Designing a minibinder against a Cytophagales sorting domain protein

The binder covers a patch of beta strands and neighbouring loops, where hydrophobic and charged side chains lie close together. The target is a secretion system C-terminal sorting domain-containing protein from Cytophagales, possibly just one domain of it.

Target sequence: MNTYQDSVKHLLNIEVGIKTLENVKVTLYNMFGQAVLSTITNISNGKVTLKVATLSHGTYQAHIQTADRLVVKRVVKQ

Starting binder, 85 residues: EEEEEEELELTVNGPESVLEYVKVQRRELRRAERAIRRSGGDPELVRQLEKSRRRTLRIAEKYPDVEVEVDNGDIYAYLKKEEEQ

The two are predicted to dock like this:
Amino acid sequence: MNTYQDSVKHLLNIEVGIKTLENVKVTLYNMFGQAVLSTITNISNGKVTLKVATLSHGTYQAHIQTADRLVVKRVVKQ
Amino acid sequence: EEEEEEELELTVNGPESVLEYVKVQRRELRRAERAIRRSGGDPELVRQLEKSRRRTLRIAEKYPDVEVEVDNGDIYAYLKKEEEQ
């Protein structure tokens, strides 16, 4: 197999529906509501990519804060 | 076989979407509360739950067209109809 599957386990791609390149603050909250990752990154081609190697397997709520909106998405780390 | 398990996607950019955000957060906070109870009610996790409730309130309160109420720890939001200031 190729490296994409390892990248999927360590990288999380979140589609946010914003096509322009922007800097955004991304926070992941675990099932208890604790912030377990908070970083500033880019939206590129409608997506943000996070390094999640240190996160446990499970479900998270992502908050992607831009200048004028907040994108909220449920994401799963395999 | 394709499986899409991304259940929730919401863009919060106005009063109508804030109502949906509060509804989503009410469900998620109830789920978190149950998980905390099942894990023994750790006081630190309880504090984090309260912090999450306050965060939900702060986000909703940024929208002046939205009214926010709390009932038994659950947060509800409504649109204000008109000039009612």

All structures and outcomes here are computed, and none is measured. Each round mutates the parent sequence, meaning the best binder up to that point.

1. What does p.Thr11Val do in the binder's first strand? Result: it is predicted to be tolerated. Valine rests against target Arg69 as threonine does, so the hydroxyl seems dispensable. The parent keeps Thr11.

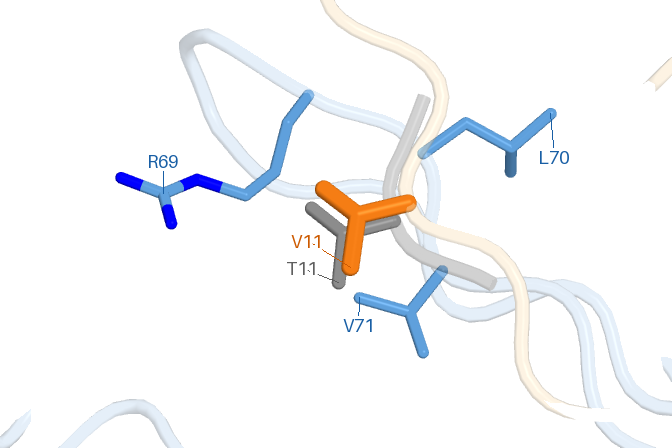
p.Thr11Val with target Arg69, Leu70 and Val71; close-ups show the old side chain in gray, the new in orange and target residues in blue. Each close-up shows one of several predicted models, with close polar atoms joined by dashes; the description keeps to bonds found in a majority of the models.

2. How does p.Glu7Ala, in the loop before that strand, fare? Result: computed binding holds steady. Both residues only graze target Arg74, leaving little to lose, and Glu7 stays.

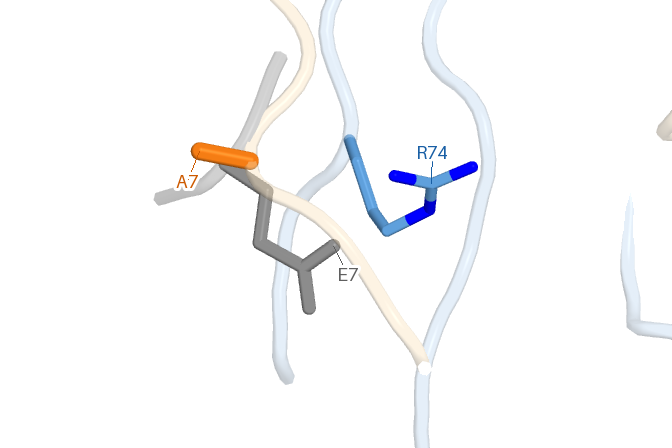
p.Glu7Ala beside target Arg74.

3. What follows from p.Leu8Gly in the first strand? Result: the modelled interface is about as good, and Leu8 remains. Glycine gives up side-chain contact with target Arg74 but keeps the backbone hydrogen bond to it, suggesting that leucine's bulk adds little.

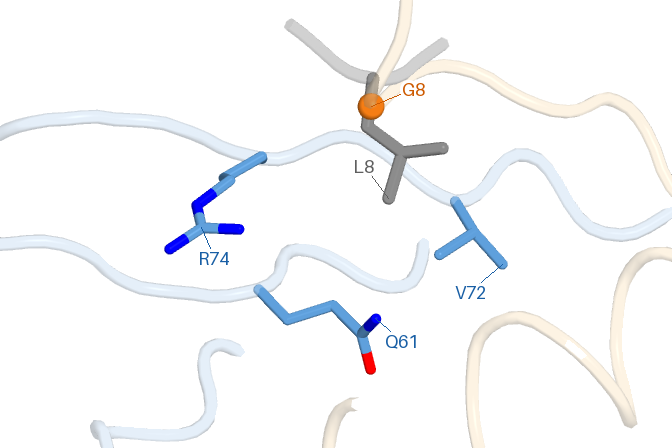
p.Leu8Gly with target Gln61, Val72 and Arg74.

4. Does p.Lys51Ala in the second helix matter? Result: predicted binding is essentially unchanged. Neither residue makes lasting contact with the target, and the parent stands.

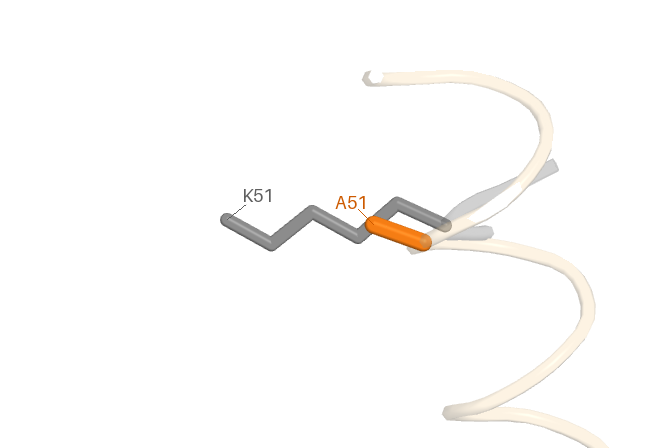
p.Lys51Ala, with no target residue near enough to draw.

5. What about an aromatic ring, p.Leu8Phe? Result: it is predicted to be tolerated, without a gain. Phenylalanine keeps the backbone bond and spreads across target Val72, Lys73 and Arg74, but wider contact alone apparently achieves little. Leu8 stays.

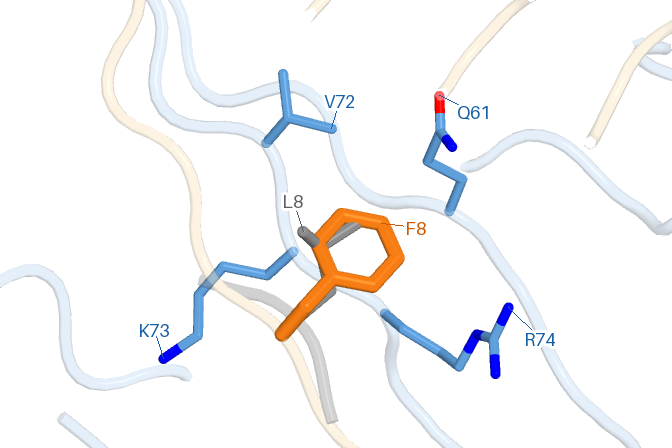
p.Leu8Phe with target Gln61, Val72, Lys73 and Arg74.

6. How does the first strand take p.Glu9Ala? Result: computed binding stays level. Alanine still touches target Lys73 but cannot form glutamate's salt bridge, so that charge pair appears optional. The parent retains Glu9.

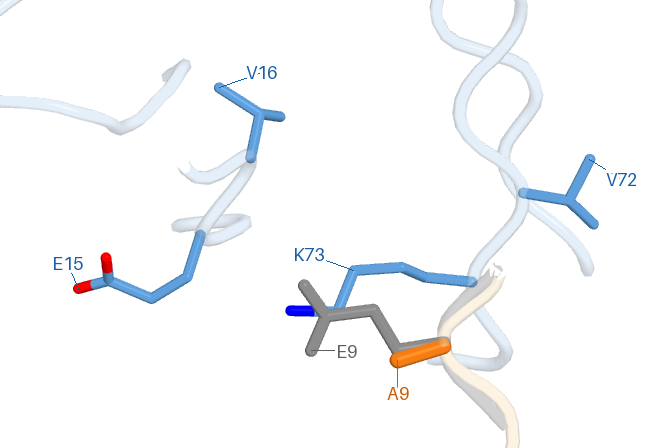
p.Glu9Ala with target Glu15, Val16, Val72 and Lys73.

7. What happens with p.Val12Tyr, further along the strand? Result: it is predicted to be severely damaging and is discarded. Val12 lies against target Leu70 and shares a backbone hydrogen bond with it, whereas the mutant cannot be placed reliably on the target. The large ring may not fit where the strands pair.

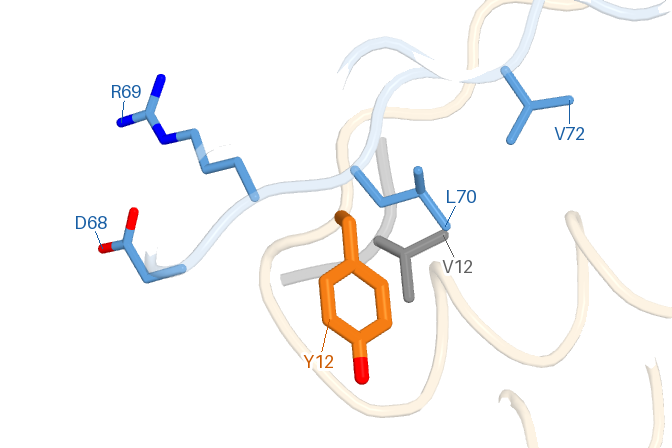
p.Val12Tyr with target Asp68, Arg69, Leu70 and Val72.

8. What is the effect of p.Ser52Gly in the second helix? Result: the mutant is a comparable predicted binder. Serine's hydrogen bond to the backbone of target Gly33 disappears, evidently at little cost. The parent is unchanged.

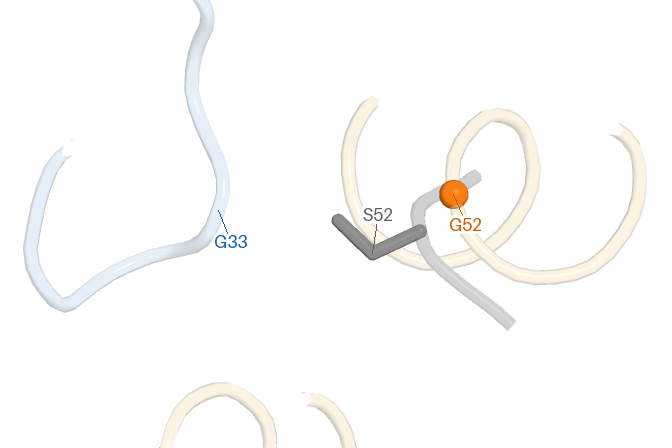
p.Ser52Gly beside target Gly33.

9. And p.Ser39Ala in the first helix? Result: it is predicted to be tolerated. Serine only brushes target Phe32 and alanine makes no persistent contact, so this position seems peripheral. Ser39 stays.

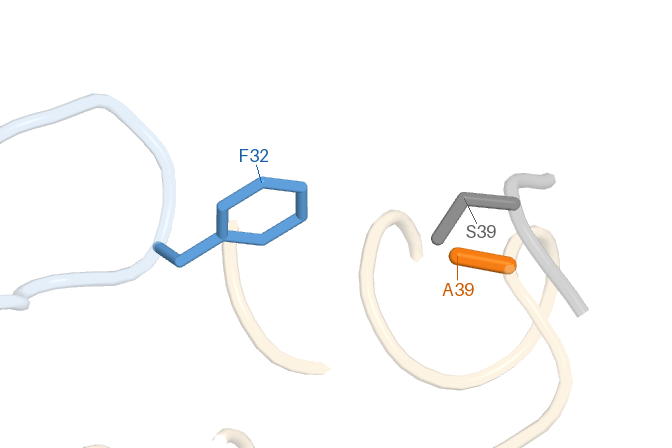
p.Ser39Ala beside target Phe32.

10. What does p.Leu8Tyr bring to the first strand? Result: the modelled interface improves, and the mutant becomes the parent sequence. Tyrosine keeps leucine's contacts with target Arg74, lies against Lys73 and hydrogen-bonds to Gln61. Since phenylalanine brings no gain, the hydroxyl is the likely difference.
Elsewhere, binder Glu5 gains a salt bridge to target Arg74, and binder Leu10 meets Val72. Binder Arg55 trades its hydrogen bond to target Tyr29 for one to the Gly33 backbone, which binder Ser52 releases, while binder Tyr21 leaves target His63.

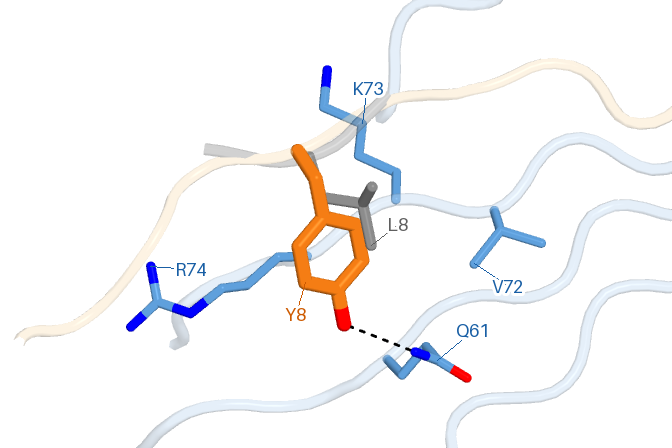
p.Leu8Tyr with target Gln61, Val72, Lys73 and Arg74.

11. How does a charge reversal, p.Glu9Arg, fare? Result: computed binding goes down sharply, so Glu9 stays. Arginine loses the salt bridge and all stable contact with target Lys73, and binder Glu5 loses its bridge to Arg74. Because alanine is tolerated here, the likelier cause is repulsion between arginine and this positive stretch of the target.

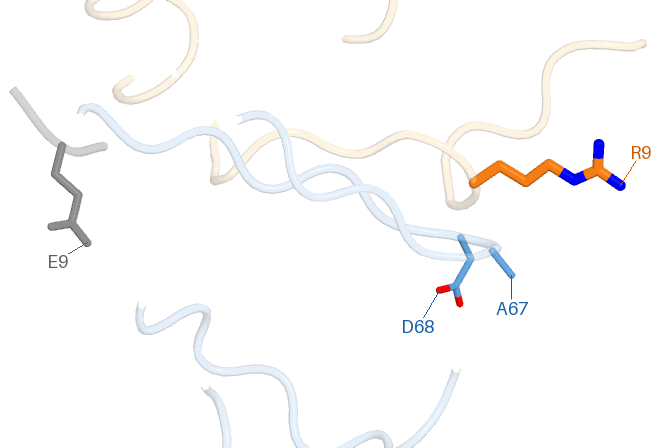
p.Glu9Arg with target Ala67 and Asp68, the old binder overlaid on the new pose.

12. What does p.Ala35Ser change in the first helix? Result: predicted binding is much the same. Both small side chains sit against target Phe32, which seems to accept a hydroxyl nearby. The parent keeps Ala35.

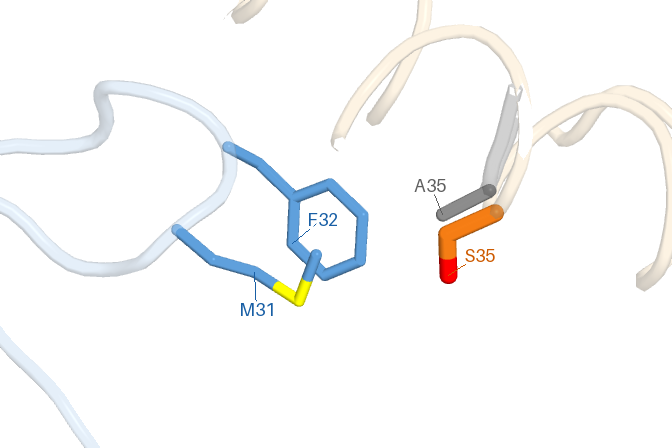
p.Ala35Ser with target Met31 and Phe32.

13. What comes of shortening a loop side chain with p.Glu7Asp? Result: it is predicted to be advantageous and joins Tyr8 in the parent sequence. In the current parent Glu7 already forms a salt bridge with target Arg74, and aspartate preserves it, while binder Arg31 gains contact with target Met31. The shorter acid may hold the charge pair more firmly, though the contacts do not settle this.

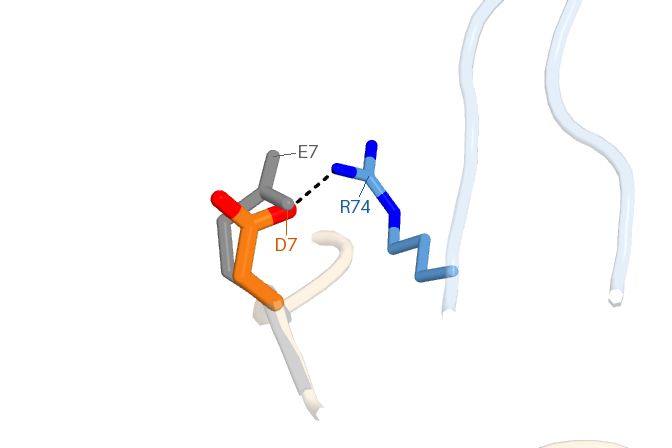
p.Glu7Asp beside target Arg74.

14. How does the second helix respond to p.Gln48Ile? Result: computed binding hardly moves, and Gln48 remains. Isoleucine adds target Gly33 to glutamine's contacts with Phe32 and Gln34, but binder Ala35 loses touch with Phe32. The two changes may offset each other.

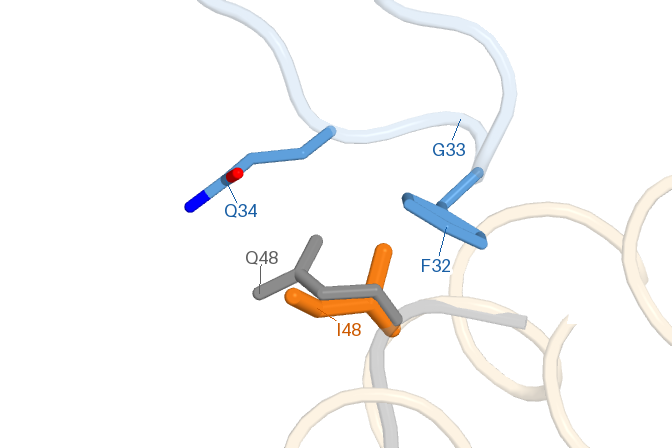
p.Gln48Ile with target Phe32, Gly33 and Gln34.

15. What about p.Glu6Tyr in the opening loop? Result: it is predicted to be tolerated but is not adopted. Either side chain only skims target Arg74, and binder Glu5 loses a hydrogen bond to target Thr59 without evident penalty.

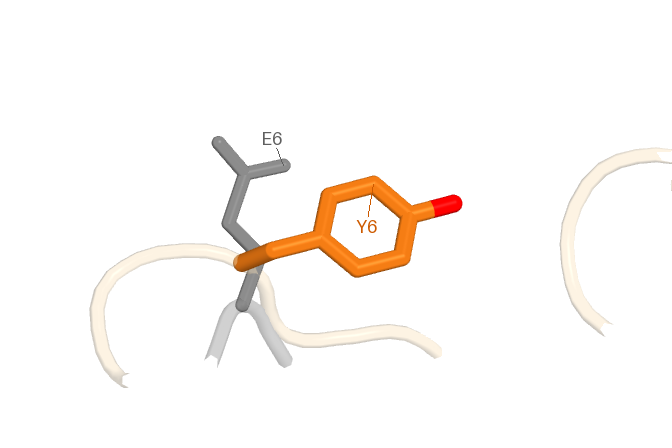
p.Glu6Tyr, with no target residue within drawing range.

16. What does p.Glu28Asp do in the first helix? Result: it is predicted to weaken binding, so Glu28 stays. Aspartate hydrogen-bonds to target Gln61, which glutamate scarcely reaches, and binder Val12 gains contact with target Leu70. However, binder Tyr8 stops lying against target Gln61 and Val72, and binder Glu5 loses its bond to Thr59. The new hydrogen bond may come at the price of unseating the tyrosine.

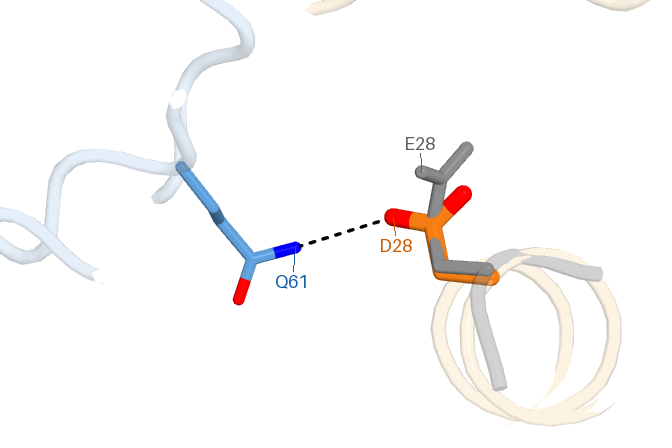
p.Glu28Asp beside target Gln61.

17. What follows from p.Tyr8Asp in the first strand? Result: the modelled interface deteriorates greatly, and Tyr8 is kept. Aspartate merely grazes target Asn2, Val72 and Lys73, losing the ring's packing and the hydrogen bonds to Gln61 and the Arg74 backbone. Binder Glu5 and Asp7 lose their bridges to Arg74, and Glu5 its bond to Thr59, although binder Val12 gains contact with Leu70. Glycine is tolerated in the starting binder, so small size is probably not the whole cause; another charge in this acidic stretch may disrupt strand pairing.

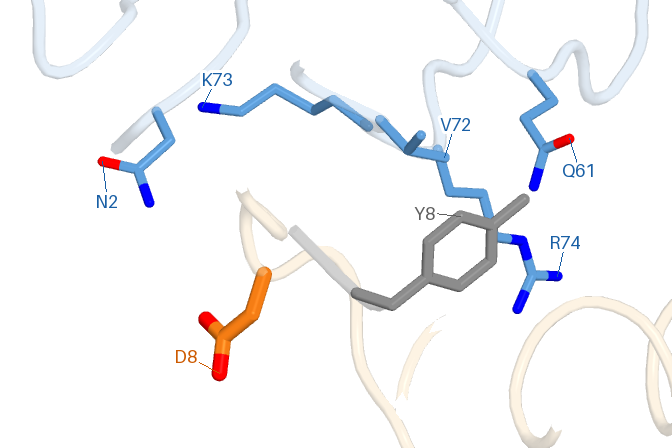
p.Tyr8Asp with target Asn2, Gln61, Val72, Lys73 and Arg74.

18. Does p.Asn13Tyr, in the loop after the strand, make a difference? Result: the mutant is a similar predicted binder, and Asn13 stays. Both residues only brush target Asp68 and Arg69. Binder Arg31 loses contact with target Met31, suggesting that this contact matters little by itself.

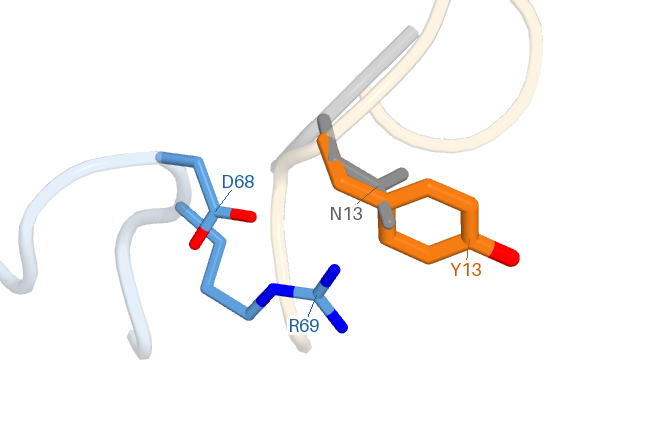
p.Asn13Tyr with target Asp68 and Arg69.

19. How does p.Leu10Phe fare in the middle of the strand? Result: it is a poorer predicted binder, so Leu10 remains. Phenylalanine keeps both the backbone hydrogen bond and the side-chain contact with target Val72, and binder Val12 gains contact with Leu70. These contacts do not explain the decline, though the rigid ring may fit less comfortably.

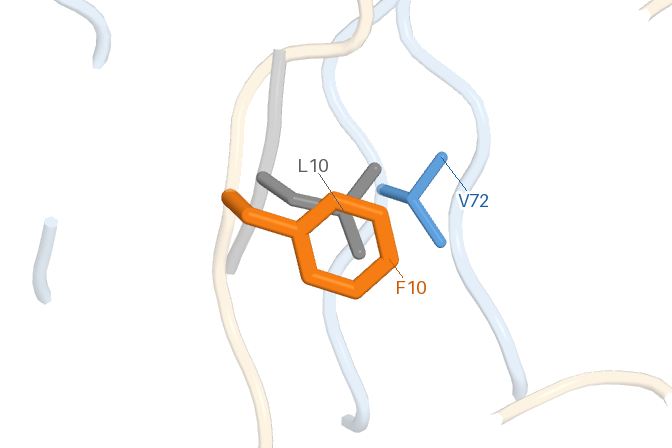
p.Leu10Phe beside target Val72.

The best design comes from round 13 and carries p.Leu8Tyr and p.Glu7Asp. It is a far better predicted binder than the starting sequence, and its interface is modelled with confidence.

Final binder: EEEEEEDYELTVNGPESVLEYVKVQRRELRRAERAIRRSGGDPELVRQLEKSRRRTLRIAEKYPDVEVEVDNGDIYAYLKKEEEQ

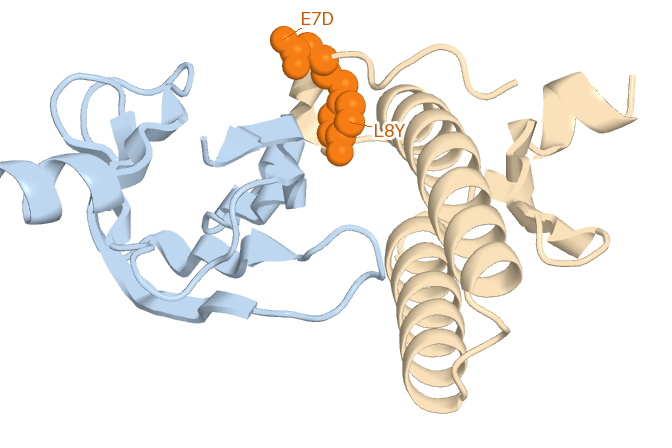
The final complex, with the target pale blue, the binder pale orange and side chains that differ from the start as orange spheres.

The predictions favor a binder strand whose positions 8, 10 and 12 pair through the backbone with target Arg74, Val72 and Leu70. Position 8 does best with tyrosine, which both lies across the target strand and hydrogen-bonds to Gln61. Positions 10 and 12 suit the aliphatic leucine and valine over the aromatics tried. Acids at binder positions 5, 7 and 9 complement target Arg74 and Lys73, with aspartate preferred at 7 and alanine also acceptable at 9.

The binder's helices complete the modelled interface. Ala32, Ala35, Ile36, Leu45 and Gln48 surround target Phe32, while Tyr21 meets target Val72, Gln25 bonds to Gln61, and Arg55 reaches Tyr29 and Gly33. Of these binder positions only 35 and 48 are tested, and each accepts its substitution. The predictions argue against arginine at binder position 9, aspartate at 8 or 28, phenylalanine at 10 and tyrosine at 12.